A nanobody against the Ruminobacter lipoic acid-binding regulatory protein

The starting design is a 116-residue nanobody (VHH) with no settled position on its target, the lipoic acid-binding regulatory protein from Ruminobacter. Its modelled placement is too uncertain to say which residues touch.

Target sequence: MTDNTNAPEKEEPKLEELIQFPAKLTFKFIGNNNDAVEGIIKTFFDEKLAIGSQISEGRKSRTGKYVTFNVSATVNDKETLHRIYNEGAELPHVQHVL

Starting nanobody: EVQLVESGGGLVQPGRSLTLSCAASGFIVSTGEVGWYRQAPGKQRELVAAIKNQRTDYADSVKGRFTISRDNAKNSIYLQMNSLRPEDTALYYCAAGDFMEDRTYWGQGTQVTVSS

Predicted structure:
């Protein structure tokens, strides 16, 4: 979003500073292709964040190692948005959150 | 087609700085893993710095001296190299990993030579 990605200070506003909350947003989680990962993502939203979500399975990677999930939720504030990206990326079997 | 084009290499004296740039096309740098690798003569290619999920990782030999960054608007990644040493002499490669294609893409490399 800025010229110096990963830098802590920016002169331009970050994307989350422009979002009007609450906002319905869709996240893409890329995870290991196994039986556990979808449930782990759902539990994260339902129980840890305590916000409802709609999860749909997307496509698998070319070799089948990974699978995508499209997760839609109404996010009430920027703190929850940060938690989704930061804590979501640390979930078991989750490789990337977009 | 994915292309990664490095620039910014050159000959510099020890203790000086260089900034390497990598312009990406056919790949969105914000949606994958990106990084810099280097290969010195007679050695294997080694990781220098990488970004994944907005986290950075550095080789121990460059911590505190090198900084990787990403500019999503220019679809580019950078390596700021400070306090350069002769042992940093190498061909530096930009690399990008695509989870959905299960592939790593490489640039052609840019030479950095640190010599008195």
């Amino acid at each position: 979003m800025t010229d110096n990605t990963n830098a802590p200070e920016k002169e331009e506003p970050k994307l989350e500073e422009l979002i009007q909350f609450p906002a319905k947003l869709t996240f893409k989680f890329i995870g290991n292709n196994n039986d556990a990962v979808e449930g782990i993502i759902k539990t994260f939203f339902d129980e840890k964040l305590a916000i409802g979500s709609q999860i749909s399975e997307g496509r698998k990677s070319r070799t089948g190692k990974y699978v995508t999930f499209n997760v839609s939720a109404t996010v009430n504030d920027k703190e929850t948005l940060h938690r989704i990206y930061n804590e979501g990326a640390e979930l078991p079997h989750v490789q990337h959150v977009l | 087609e994915v292309q990664l084009v490095e620039s910014g290499g050159g000959l510099v004296q020890p203790g000086r700085s260089l900034t390497l740039s990598c312009a990406a096309s056919g790949f969105i740098v914000s949606t994958g893993e990106v990084g810099w690798y280097r290969q010195a003569p007679g050695k294997q290619r080694e990781l220098v710095a990488a970004i994944k999920n907005q986290r950075t990782d550095y080789a121990d030999s460059v911590k505190g001296r090198f900084t990787i960054s990403r500019d999503n608007a220019k679809n580019s990644i950078y390596l700021q190299m400070n306090s350069l040493r002769p042992e940093d002499t190498a061909l530096y490669y930009c690399a990008a990993g695509d989870f959905m294609e299960d592939r790593t893409y490489w640039g052609q490399g840019t030479q950095v030579t640190v010599s008195s």

All structures and outcomes here are computed, and none has been confirmed by experiment. Residues are numbered sequentially along each chain, without an antibody numbering scheme. Every edit is made in the nanobody, on the best design so far, called the template.

1. The first design has glutamine in place of Gly32 in CDR1 and leucine in place of Asn53 in CDR2, where no contacts can be assigned. Engineered into the template, the pair is predicted to loosen binding. The nanobody still has no dependable placement, so contacts cannot explain the loss, and the edits are dropped.

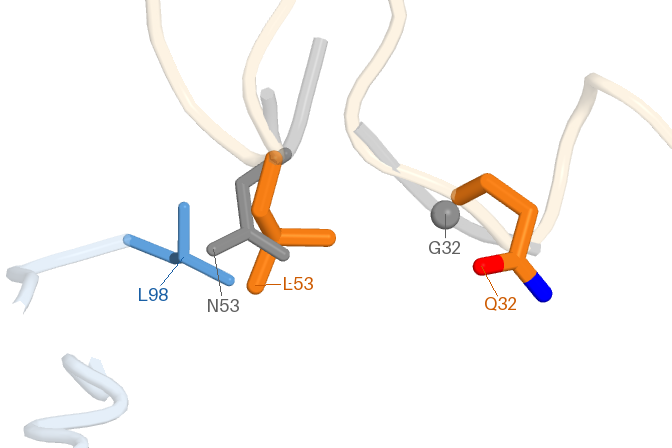
Glutamine for Gly32 and leucine for Asn53 near target Leu98, with the old binder laid onto the new pose, old side chains in gray, new ones in orange and target residues in blue. Only one of the repeated predictions is pictured each time, with dashes for its possible hydrogen bonds; the text goes by what most predictions agree on, which may be fewer bonds.

2. In CDR3, threonine goes in place of Phe99 and tyrosine in place of Glu101, neither of which has a known partner. With these in place, the binder appears to underperform the template in the prediction. The edits move an aromatic ring two positions along and remove a charge, but the pose stays too uncertain to show which matters.

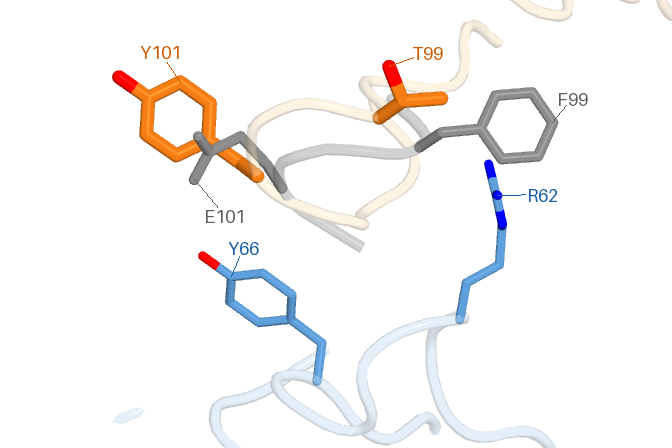
Threonine for Phe99 and tyrosine for Glu101 beside target Arg62 and Tyr66, with the old binder laid onto the new pose.

3. This design puts leucine in place of Met100 and aspartate in place of Glu101, in the same unplaced loop. The predicted interaction with the target suffers. Both edits keep the side chain's character while shortening its reach, though there is no reliable pose to confirm that reach is the problem.

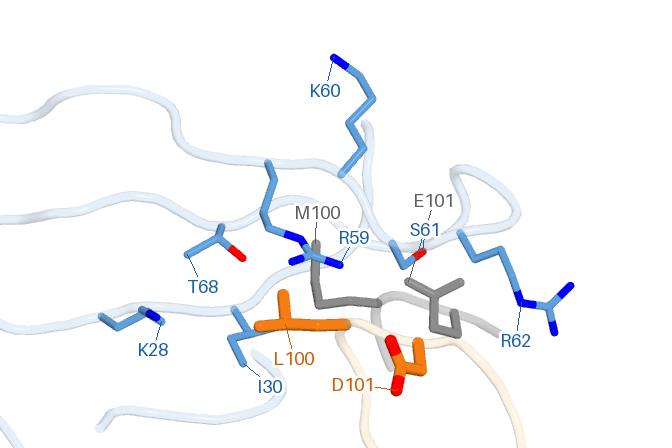
Leucine for Met100 and aspartate for Glu101 among target Lys28, Ile30, Arg59 to Arg62 and Thr68.

4. Serine goes in place of Val29, a CDR1 residue with no assignable contact. This edit weakens the modelled binding, and the placement remains unresolved. A hydrophobic residue here often supports the fold of CDR1, so the cost may lie within the nanobody, but that is a guess.

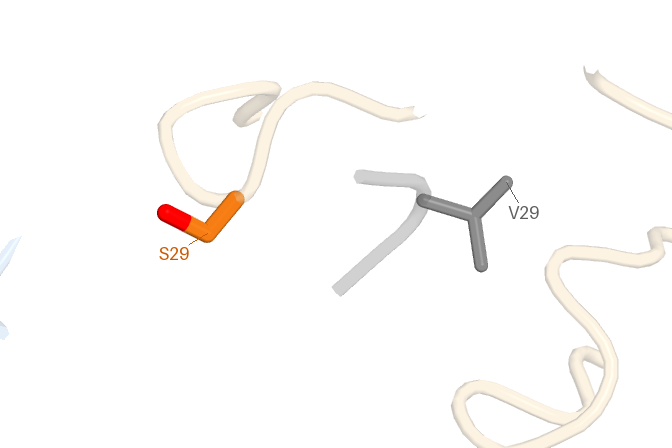
Serine for Val29, with the old binder laid onto the new pose and no target residue near enough to draw.

5. Leucine in place of Met100 now comes with tryptophan in place of Glu101, again with no established contacts to start from. So edited, the binder is expected to fall short of the template. No trustworthy pose emerges to explain why, and the leucine, never tried alone, cannot be singled out. The starting design remains the template.

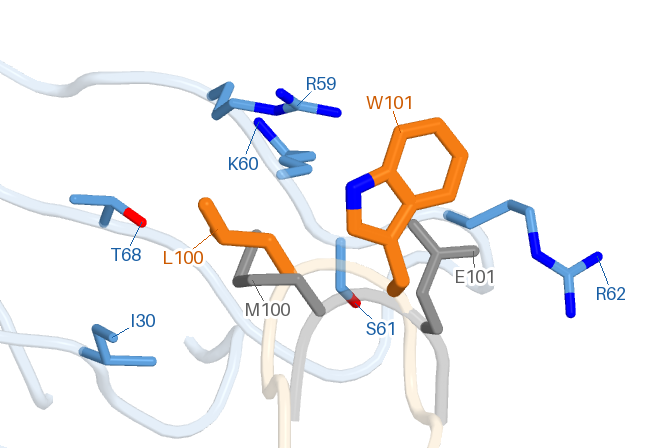
Leucine for Met100 and tryptophan for Glu101 among target Ile30, Arg59 to Arg62 and Thr68.

6. In CDR2, glutamine goes in place of Asn53 and lysine in place of Gln54, both without defined partners. The predicted interaction benefits, and this design becomes the template. The nanobody now takes a definite position. Its Gln53 lies against target Ala89 and His96 and hydrogen-bonds to His96 and the backbone of Val97, while its Lys54 only grazes target Asn86. Glutamine's extra methylene plausibly brings the amide within reach of the target strand, although the two edits cannot be separated.

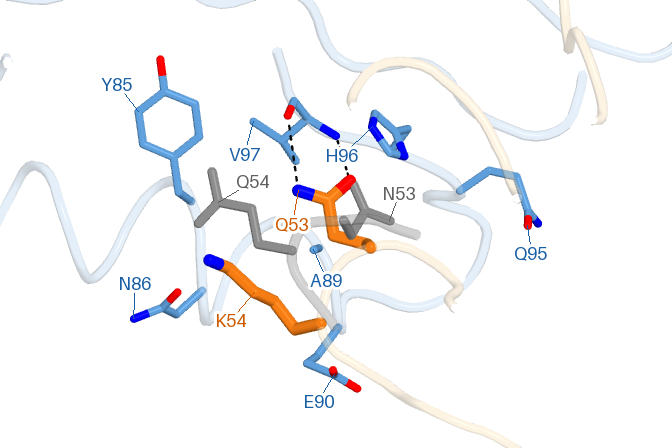
Glutamine for Asn53 and lysine for Gln54 beside target Tyr85, Asn86, Ala89, Glu90 and Gln95 to Val97.

7. This design has asparagine in place of Gln53 and, in CDR3, glutamate in place of Arg103. The glutamine engages target Ala89, His96 and Val97, whereas the arginine just brushes target Arg62. Built into the template, the edits loosen the computed binding, and the pose becomes uncertain again. The shorter amide may fail to reach the strand, but the charge reversal could also contribute.

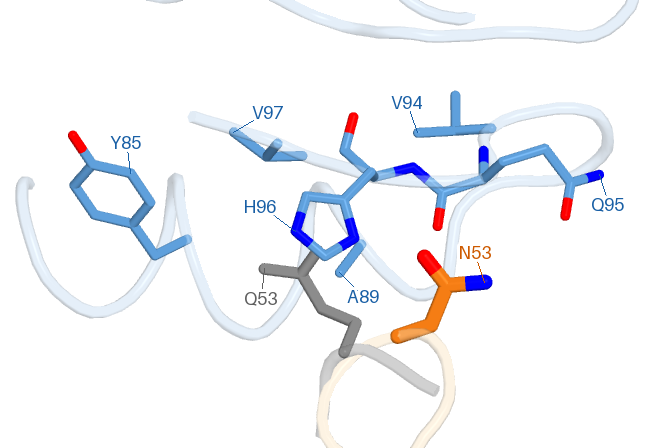
Asparagine for Gln53, laid onto the earlier design's pose, with target Tyr85, Ala89 and Val94 to Val97.

8. Asparagine in place of Gln53 is paired here with aspartate in place of Glu101. The glutamine holds the contacts just described, and the glutamate makes a salt bridge and a backbone hydrogen bond to target Arg62. With both edits in place, the binder is predicted to underperform the template by a wide margin, and it can no longer be placed reliably. Both returns to asparagine lose the pose, which suggests that glutamine's length matters, though neither isolates it.

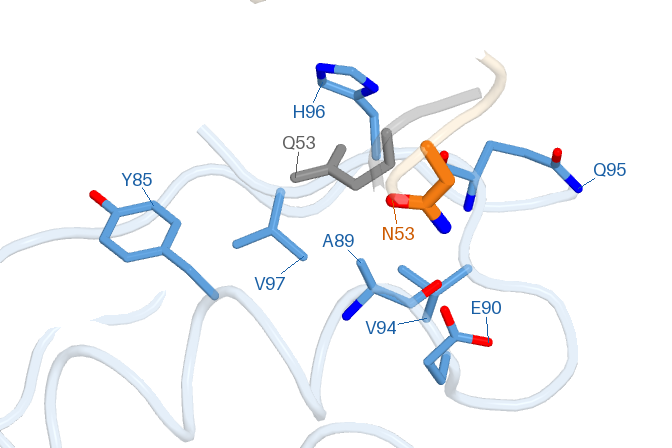
Asparagine for Gln53, laid onto the earlier design's pose, with target Tyr85, Ala89, Glu90 and Val94 to Val97.

9. Tyrosine goes in place of Gly97, which sits at the start of CDR3 and has no consistent target contact. The modelled interaction benefits, and the tyrosine joins the template. Its ring rests on target Tyr66, probably filling space that glycine leaves empty. The pose shifts, bringing binder Gln53 against target Val97 and binder Lys54 against target Ala89. The gain comes even though binder Gln53 and Asp102 lose their hydrogen bonds to target His96 and Ser61, respectively, and binder Arg55 loses its salt bridge to target Glu90.

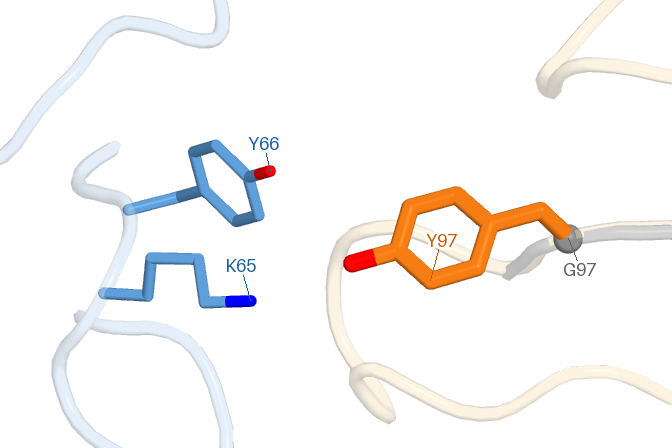
Tyrosine for Gly97 beside target Lys65 and Tyr66, with the old binder laid onto the new pose.

10. This design has tyrosine in place of Phe99 and glutamate in place of Asp102, both in CDR3. The phenylalanine sits against target Ile30, Tyr66, Gln95 and His96. The aspartate touches and hydrogen-bonds to target Thr63 and forms a salt bridge with target Lys65. Engineered into the template, the pair tightens predicted binding, and both edits are carried forward. Tyr99 keeps the old ring's partners. Glu102 hydrogen-bonds to target Ser61 and Thr63 and to the target backbone from Arg62 through Lys65, and nestles against Ser61, Thr63 and Tyr66. The longer side chain seems to seat its carboxylate among the loop's hydroxyls and backbone amides, although the tyrosine may share the credit. As the pose adjusts, binder Lys52 meets and hydrogen-bonds to target Gln95, and binder Gln53 regains its bond to target His96. Binder Lys54 leaves target Ala89, and binder Glu101 gives up its salt bridge to target Arg62.

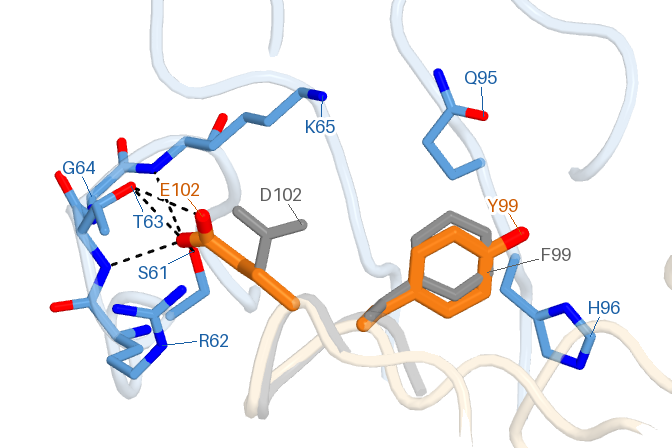
Glutamate for Asp102 and tyrosine for Phe99 with target Ser61 to Lys65, Gln95 and His96.

11. Glutamine goes in place of Thr31, a CDR1 residue leaning on target Leu98, and tryptophan in place of Glu102, which bonds along the target loop from Ser61 to Lys65. With these in place, the binder falls far behind the template in the prediction and loses its defined pose. A bulky indole cannot accept hydrogen bonds as a carboxylate does, which is a likely cause, though the CDR1 edit may add to it.

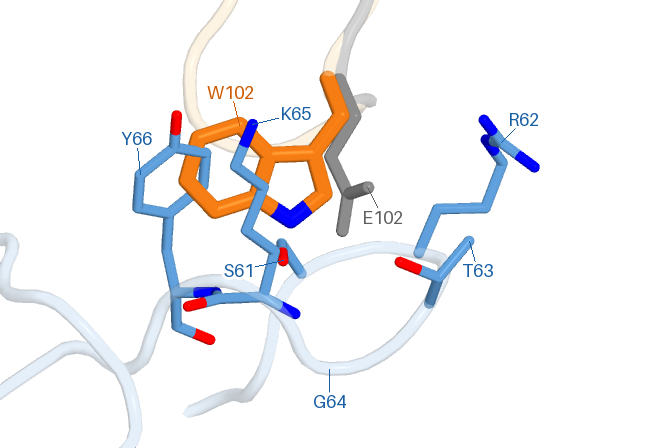
Tryptophan for Glu102, laid onto the earlier design's pose, with target Ser61 to Tyr66.

12. Leucine goes in place of Tyr97, which in the present template both contacts and hydrogen-bonds to target Tyr66. The computed interaction suffers. Leucine finds no lasting partner, and the pose shifts so that binder Glu102 also touches target Lys65. Since tyrosine does better than both glycine and leucine, the position appears to need the ring's reach, and perhaps its hydroxyl, beyond simple hydrophobicity.

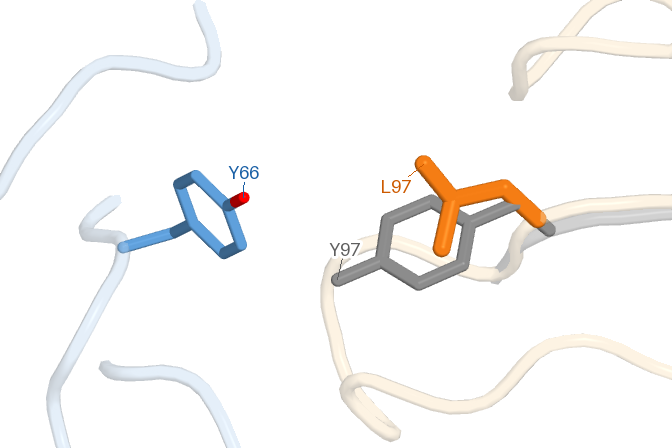
Leucine for Tyr97 beside target Tyr66.

13. In CDR1, glycine goes in place of Ser30, whose backbone hydrogen-bonds to target His96. The edit is predicted to preserve binding at about the same level, and the template keeps its serine. Glycine makes the same bond, presumably because a main-chain contact does not need the serine side chain.

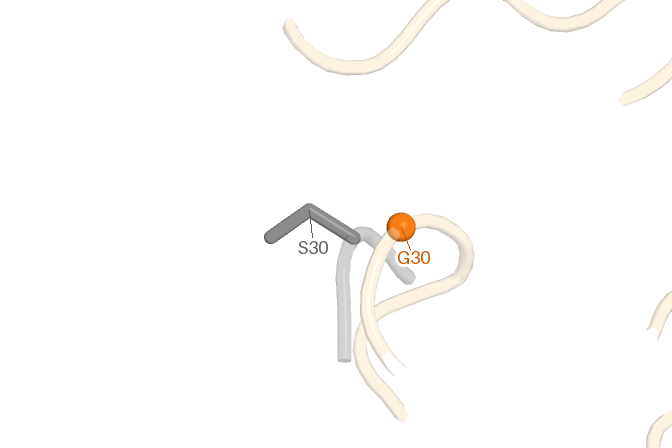
Glycine for Ser30, with no target residue near enough to draw.

14. This design combines threonine in place of Arg55 with leucine in place of Tyr97. In the current template the CDR2 arginine lies against target Glu90 and again forms a salt bridge with it, while the tyrosine engages target Tyr66. With both edits in place, the binder is expected to underperform the template badly. Neither new residue holds a target contact, and in the shifted pose binder Glu102 touches target Lys65 but loses its bond to the backbone of target Arg62. The leucine alone costs less, so the further drop probably reflects the loss of arginine's charge and reach.

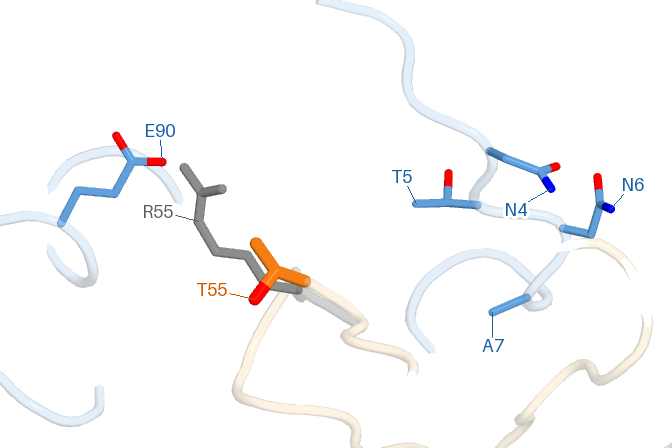
Threonine for Arg55 with target Asn4 to Ala7 and Glu90.

15. Glutamate goes in place of Gly32, which only skims target His96, and aspartate in place of Glu102, the residue seated in the target's Ser61 to Lys65 loop. The predicted interaction suffers heavily. Glu32 still hardly meets His96, and Asp102 keeps only its contact and hydrogen bond with target Thr63. In the altered pose, the backbone bond to target His96 passes from binder Ser30 to Thr31, binder Glu101 recovers its salt bridge to target Arg62, and binder Tyr97 loses its hydrogen bond to target Tyr66. Aspartate looks too short to fill the loop despite having the same charge, but the new acid at position 32 may also be costly.

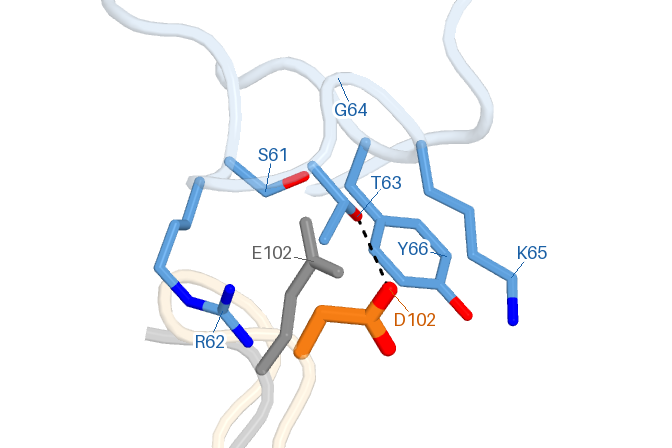
Aspartate for Glu102 with target Ser61 to Tyr66.

16. This design has methionine in place of Ser30 and asparagine in place of Lys52. The serine's backbone bonds to target His96, and the CDR2 lysine lies along target Gln95 and hydrogen-bonds to it. Introduced into the template, the pair loosens modelled binding. Neither replacement keeps a steady contact, and the nanobody moves. Its Lys54 gains a hydrogen bond to the backbone of target Val94, but its Arg55 parts from target Glu90 and its Tyr97 loses the hydrogen bond to target Tyr66. Either edit could be displacing the binder enough to disturb these other sites.

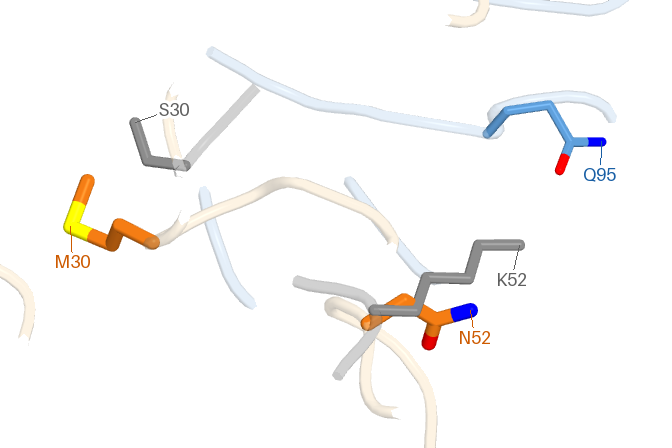
Methionine for Ser30 and asparagine for Lys52 near target Gln95.

The best overall is design 10, which differs from the start by Gln53, Lys54, Tyr97, Tyr99 and Glu102. It is predicted to bind far better than the starting nanobody, with moderate confidence in the modelled interface.

Final nanobody: EVQLVESGGGLVQPGRSLTLSCAASGFIVSTGEVGWYRQAPGKQRELVAAIKQKRTDYADSVKGRFTISRDNAKNSIYLQMNSLRPEDTALYYCAAYDYMEERTYWGQGTQVTVSS

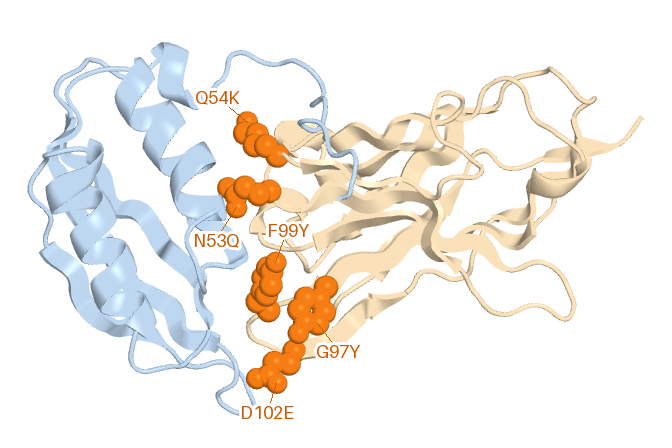
The whole final complex, with the target in pale blue, the binder in pale orange and the side chains that differ from the start as orange spheres.

The predictions favor a binder that holds the target's Ser61 to Lys65 loop with CDR3. That means glutamate at binder position 102, long enough to accept hydrogen bonds around the loop, tyrosine at 97 against target Tyr66, and an aromatic ring at 99 over target Ile30, Tyr66, Gln95 and His96. Between them, binder Met100 lies along target Arg59 to Ser61 and Thr68, and both it and Glu101 bond to target Arg62 through their backbones. Of the retained edits, only Tyr97 is tested alone.

In CDR2, the predictions favor long polar side chains facing the target's strand and helix: lysine at 52 for target Gln95, glutamine at 53 for target His96 and Val97, and arginine at 55 for target Glu90. The target's N-terminal stretch adds a flank, with its Ala7 against binder Ile51 and Thr56 and its Pro8 against framework Ser69. Binder Lys54 makes a main-chain bond with target Ala7 and a salt bridge with target Glu9, though it sits near the like charge of target Lys14. In CDR1, Thr31 rests on target Leu98, and position 30 works through its backbone with either serine or glycine.

The predictions argue against shortening binder residues 52, 53, 55 or 102, putting a bulky ring at 102, or using glycine or leucine at 97. Both designs that enlarge Gly32 also fare worse. Apart from position 97, these cautions come from paired edits and are correspondingly less certain.